# Single replacements in a nanobody against a cyanobacterial chemotaxis regulator

The target is a Cyanophyceae chemotaxis response regulator containing a CheY-like receiver domain and a methylesterase domain.

Target sequence (possibly a single domain): MAPTKVLIVEDSPVAMEVLQRLFKSTPEVEIVGTARNGQEALAMIPRLNPTVICTDFHMEPIDGLELTKQVMANYPRPILVLSNSVKADDTKNVFALLQAGASDIYPKPLGGEYAEYEAIKQKILSKIKLLSGMSVKARPLN

Starting nanobody (numbered sequentially, as is the target): QVQLQESGGGLVQAGGSLRLSCAASGSDDIPDSMGWYRQAPGKQREFVAISVGNYIKYAGSVKGRFTISRDNAKNTVYLQMNSLEPEDTAVYYCNVIVDGGSYWGQGTQVTVSA

In silico complex, binder last:
């Protein structure tokens, strides 16, 4: 059983380290690359051919929404967006991501107690496994 | 090893123009991305303009005044900066992504006087 090839897109060094540790905790995932923003991610995706893209939402120069639009138009792949803004009061961003073709949205595994971290970690790993089996269709740019 | 040579910075009066150039050498491949960032004194570095394949994006503060272009035959990226304002004063850095690596120039100073 081949591991799921994941590209991590995250502009925070602390968050990047947490995510790398999270994904390295299982042989079911292989980190094929890391990008610090949407520019680096878009430049790397054709070469790395990841199975799943795990991206932050707030990044510059190209944020998670614009990254999602470009990936789904040119290199359609399952996209998991990690965002601390999953509450209803951020519904505009959630709706835009889903409309652009993001496969799922989930909170970042930052801060808090170990038990909370472990629960979030297990959920993220479960989502990556589910997404790795999905086929996604290209979405034309508007 | 990829090397970047920036040029075109300098001192200019408000309303003036400058053209920055950044040539990439040390790789046989055409860069996947080329772009410009800047850092003003006491501020964090911010993107200015980037090109990734056919995709181009500008920072809102420079949109309409700055134009990025590439010459892939020379592995060179340009930034045409028009209608310069004192707030554009910064060190401008070239960024190139090629062969899976991200490379940065040493920076070129742009100073816009009132």

All structures here are computed, and so is every judgment that binding rises, falls or holds steady.

## 1. I50R

The I50R mutant is expected to bind far more weakly than the parent sequence, here the starting nanobody. The binder's Ile50, in CDR2, rests against target Gln39, Pro61 and Ile62, whereas the arginine mutant cannot be placed reliably on the target. A long, charged side chain probably suits this largely nonpolar patch poorly.

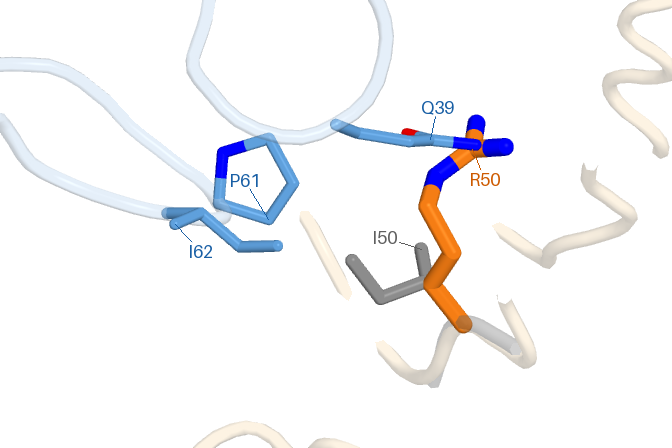
I50R laid onto the earlier design's pose, with the old side chain gray, the new one orange, and target Gln39, Pro61 and Ile62 blue. Each close-up shows one of several predicted models, with close polar atoms joined by dashes; some don't hold up in repeat predictions, and the text doesn't count them.

## 2. I50M

Predicted affinity after I50M stands far below that of the parent sequence. Methionine keeps the position hydrophobic, yet the binding geometry again becomes uncertain. The patch around target Pro61 and Ile62 seems to need isoleucine's compact, branched shape as well as its nonpolar character.

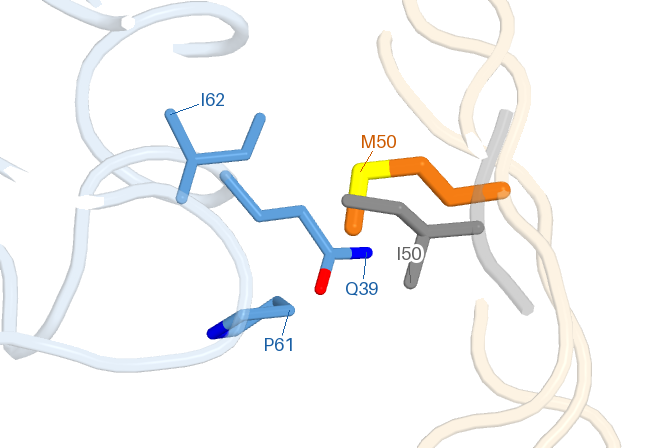
I50M beside target Gln39, Pro61 and Ile62.

## 3. S102L

The S102L mutant's affinity is estimated to be lower than that of the parent sequence. In the binder's CDR3, serine and leucine alike only graze target Arg36 and Glu40. Leucine gives up a hydroxyl and gains no real packing, probably a poor trade beside charged residues.

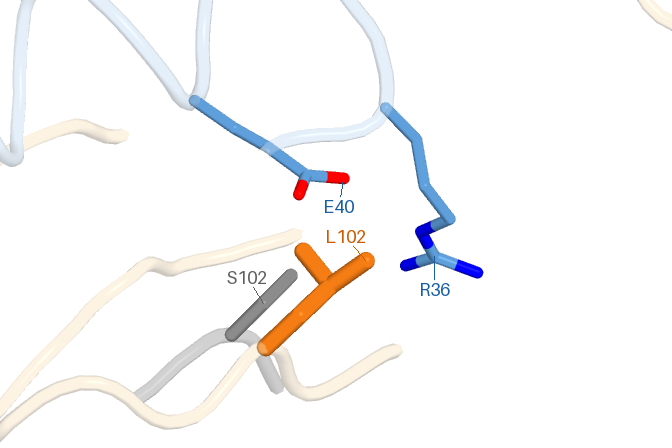
S102L beside target Arg36 and Glu40.

## 4. G101R

With G101R, the binder is predicted to outperform the parent sequence. Neither glycine nor arginine at this CDR3 position makes lasting contact with the target, so the contacts do not explain the gain. The replacement is carried forward into the parent sequence.

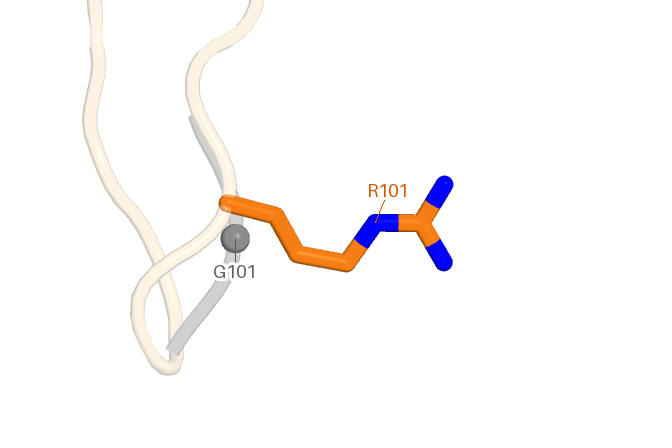
G101R, with no target residue near enough to be drawn.

## 5. V52Y

For the V52Y mutant, the modelled strength of binding shrinks sharply. The binder's Val52, in CDR2, nestles against Leu42 and Ala43 on a target helix. With tyrosine, no dependable arrangement of the complex emerges, which suggests that the ring is too large for a space that valine fits.

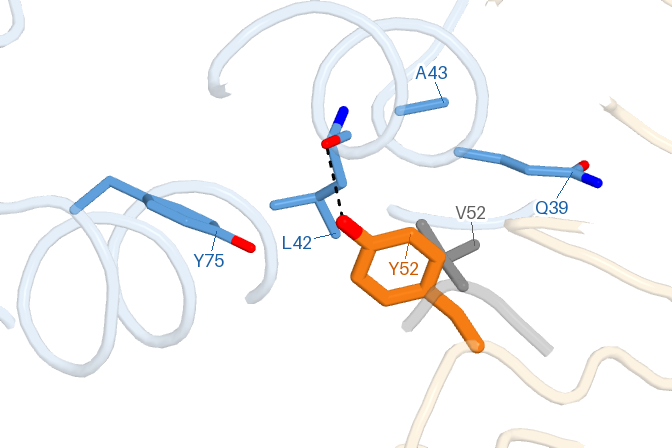
V52Y with target Gln39, Leu42, Ala43 and Tyr75.

## 6. D32S

The D32S mutant is expected to bind less tightly than the parent sequence. The binder's Asp32, in CDR1, lies against target Ala43 and Arg47 and forms a salt bridge with the arginine. Serine retains only the Ala43 contact. A new hydrogen bond from binder Lys57 to the backbone of target Pro61 apparently cannot make up for the lost charge pairing.

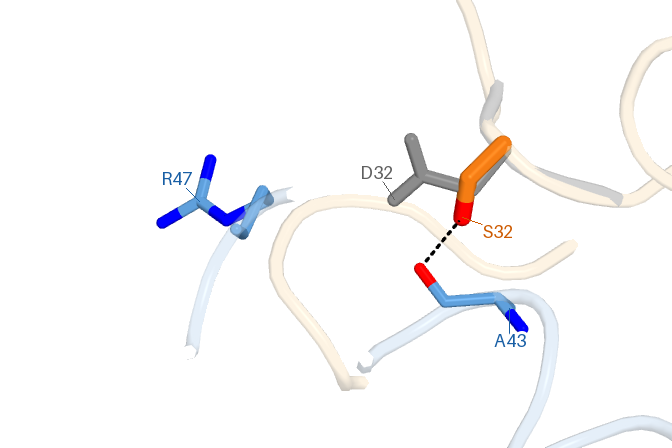
D32S beside target Ala43 and Arg47.

## 7. G100V

The G100V mutant is predicted to bind more strongly than the parent sequence. Gly100 in the binder's CDR3 merely brushes target Met44, but valine settles against Met44, Arg47 and Leu48. Framework Tyr37 of the binder also gains contact with target Pro61. Covering a mostly hydrophobic stretch of helix that glycine leaves open is the likely benefit, and G100V joins G101R in the parent sequence.

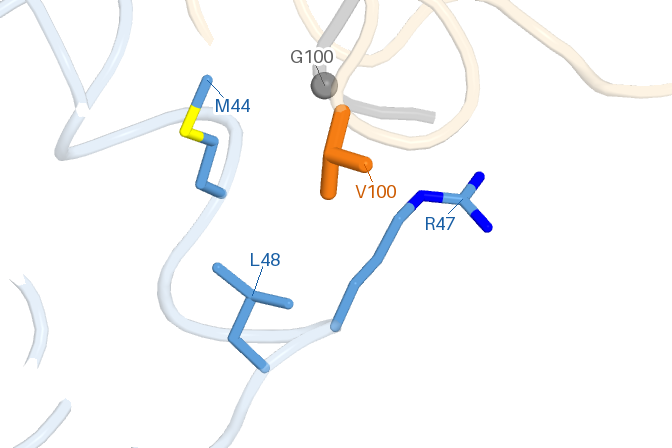
G100V with target Met44, Arg47 and Leu48.

## 8. N95T

Computed affinity after N95T falls below that of the parent sequence. The binder's Asn95, in CDR3, hydrogen-bonds to target Gln39, while threonine makes only glancing contact. Threonine is also polar, but its hydroxyl probably lacks the reach of the asparagine amide.

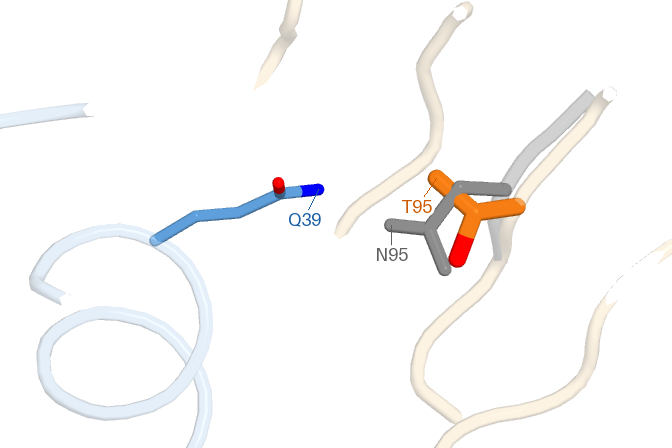
N95T beside target Gln39.

## 9. S102T

The S102T mutant's affinity is estimated to be higher than that of the parent sequence. Where the binder's serine only skims target Arg36 and Glu40, threonine forms a hydrogen bond with Glu40. Unlike leucine, it keeps a hydroxyl, and its branching may hold that group in a useful orientation. S102T is kept alongside G100V and G101R.

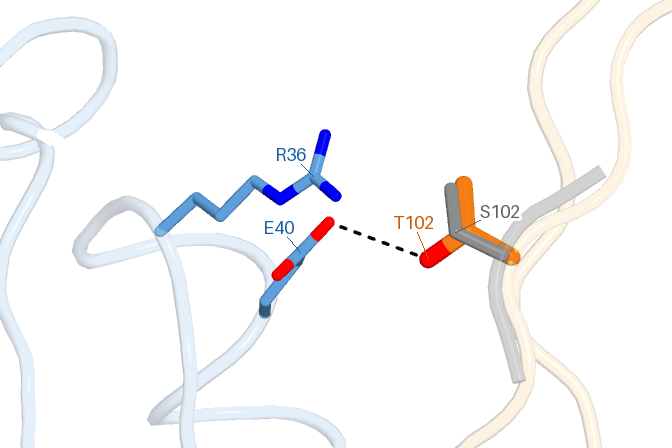
S102T beside target Arg36 and Glu40.

## 10. Y55E

With Y55E, the binder is predicted to underperform the parent sequence by a wide margin. Its CDR2 residue Tyr55 lies across target Ile62, Glu66 and Gln70 and hydrogen-bonds to Glu66. The glutamate mutant has no well-defined position on the target. Losing the ring's broad surface and bringing a negative charge near Glu66 could both contribute.

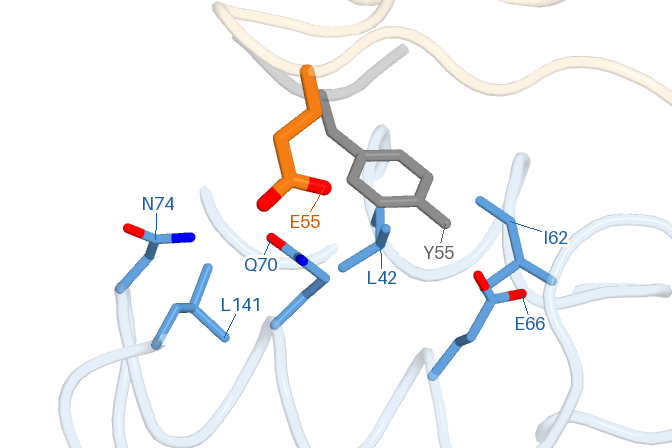
Y55E laid onto the earlier design's pose, with target Leu42, Ile62, Glu66, Gln70, Asn74 and Leu141.

## 11. K57D

For the K57D mutant, predicted binding strength drops steeply. Lys57, in the binder's CDR2, has only marginal contact with target Ile62, yet aspartate leaves the docking uncertain. So little contact does not account for the loss. One possibility is that the reversed charge is repelled by nearby target Glu66.

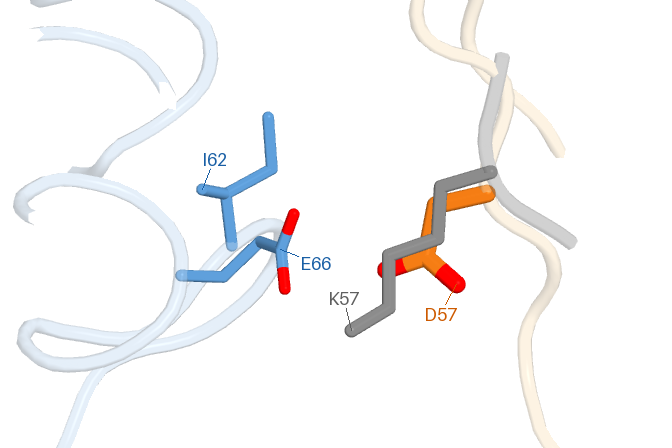
K57D with target Ile62 and Glu66.

## 12. I97S

The I97S mutant is expected to bind much less tightly than the parent sequence. Ile97 in the binder's CDR3 presses against target Gln39, Glu40 and Ala43, and with serine the complex cannot be modelled with confidence. A small polar side chain probably leaves a gap where isoleucine covers the helix.

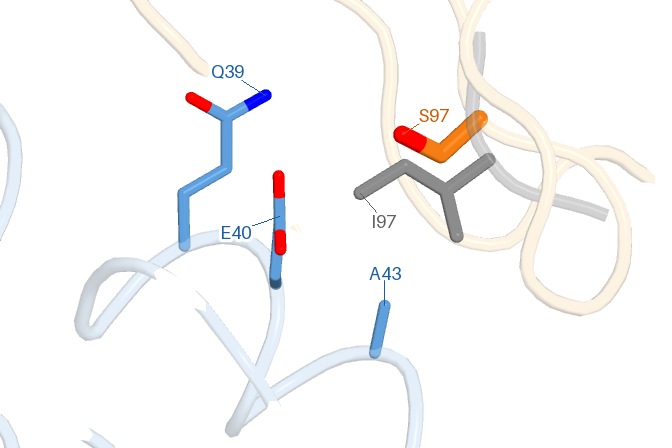
I97S with target Gln39, Glu40 and Ala43.

## 13. D99T

The D99T mutant is predicted to show binding on par with the parent sequence. The binder's CDR3 residue Asp99 forms a salt bridge with target Arg47 in the starting design, but by now it scarcely reaches that residue, and threonine does no more. There seems to be little left to lose here. The parent sequence keeps Asp99.

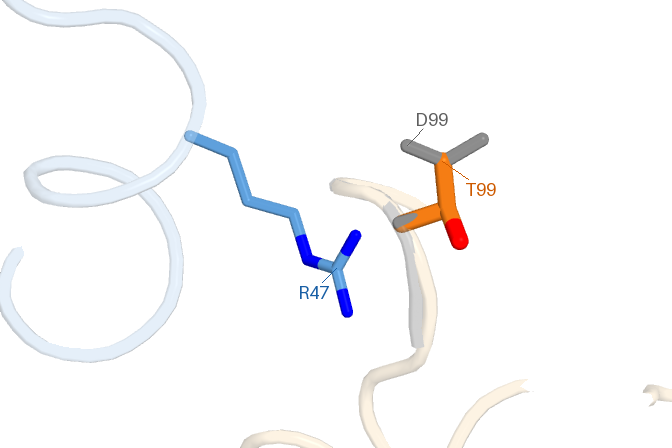
D99T beside target Arg47.

## 14. I50G

Predicted affinity after I50G lies far below that of the parent sequence. Glycine removes the binder side chain that meets target Gln39, Pro61 and Ile62, and no trustworthy binding mode remains. Together with the arginine and methionine mutants, this points to a close shape match for isoleucine.

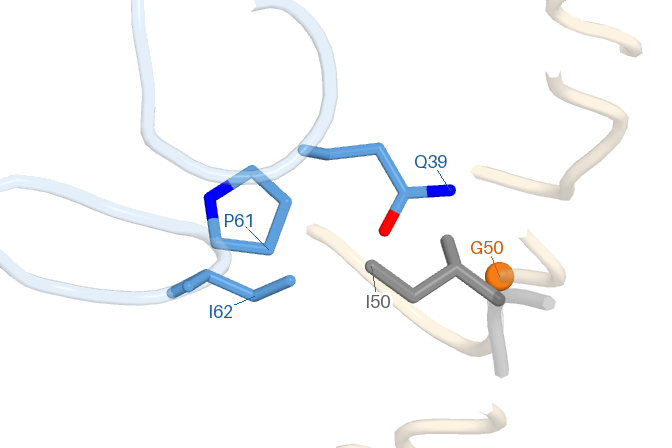
I50G beside target Gln39, Pro61 and Ile62.

## 15. V100G

The V100G mutant's affinity is estimated to be lower than that of the parent sequence. Restoring glycine reduces the binder's packing against target Met44, Arg47 and Leu48 to a faint touch on Met44. A salt bridge between the binder's CDR1 residue Asp29 and target Arg47 also disappears. Valine thus appears to remain useful with Thr102 present, and it stays.

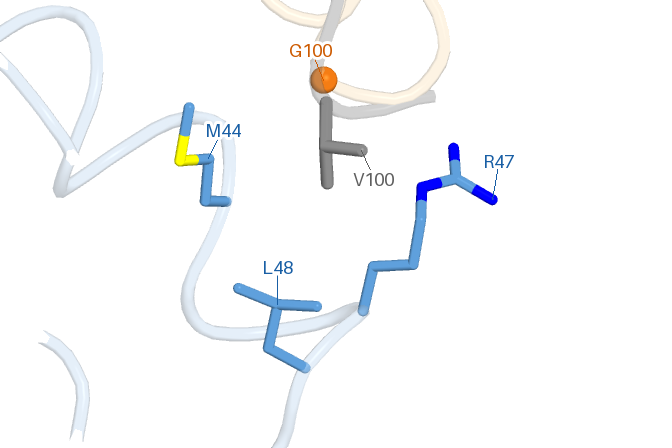
V100G with target Met44, Arg47 and Leu48.

## The best design

The best design carries G100V+G101R+S102T. It is predicted to bind far better than the starting nanobody, and its interface is modelled with moderate confidence.

Final sequence: QVQLQESGGGLVQAGGSLRLSCAASGSDDIPDSMGWYRQAPGKQREFVAISVGNYIKYAGSVKGRFTISRDNAKNTVYLQMNSLEPEDTAVYYCNVIVDVRTYWGQGTQVTVSA

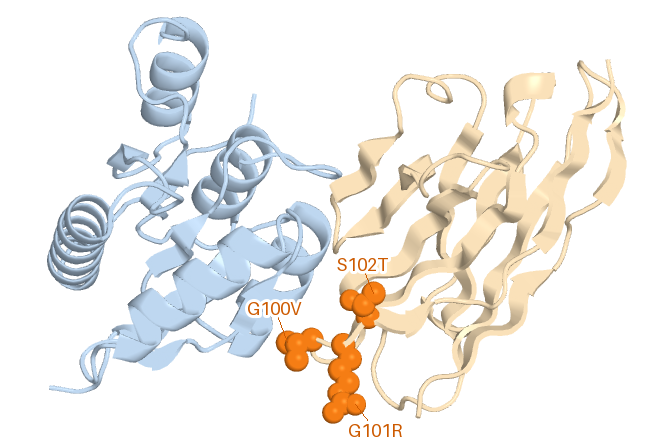
The whole final complex, with the target pale blue, the binder pale orange and the side chains that differ from the start as orange spheres.

## What this target wants from a binder

The predictions favor well-fitted, branched hydrophobic side chains at the core of the interface. Binder Ile50 meets target Gln39, Pro61 and Ile62, Val52 meets Leu42 and Ala43, Ile97 covers Gln39, Glu40 and Ala43, and Val100 extends the contact to Met44, Arg47 and Leu48. Among the binder's aromatic residues, Tyr55 both packs and hydrogen-bonds at target Glu66, while the untested framework residues Tyr37 and Phe47 rest against target Pro61.

They also favor polar partners with the right reach and charge. Target Gln39 hydrogen-bonds with binder Ser33, Tyr37 and Asn95, target Glu40 pairs with the hydroxyl of Thr102, and target Arg47 forms salt bridges with Asp29 and Asp32. Arginine is preferred to glycine at binder position 101 for reasons the contacts do not reveal, and position 99 tolerates threonine.

On the binder, the predictions argue most strongly against arginine, methionine or glycine at 50, a bulky ring at 52, a small polar residue at 97, and acidic residues at 55 or 57 near target Glu66. Smaller but clear predicted losses come from serine at 32, threonine at 95, glycine at 100 and leucine at 102.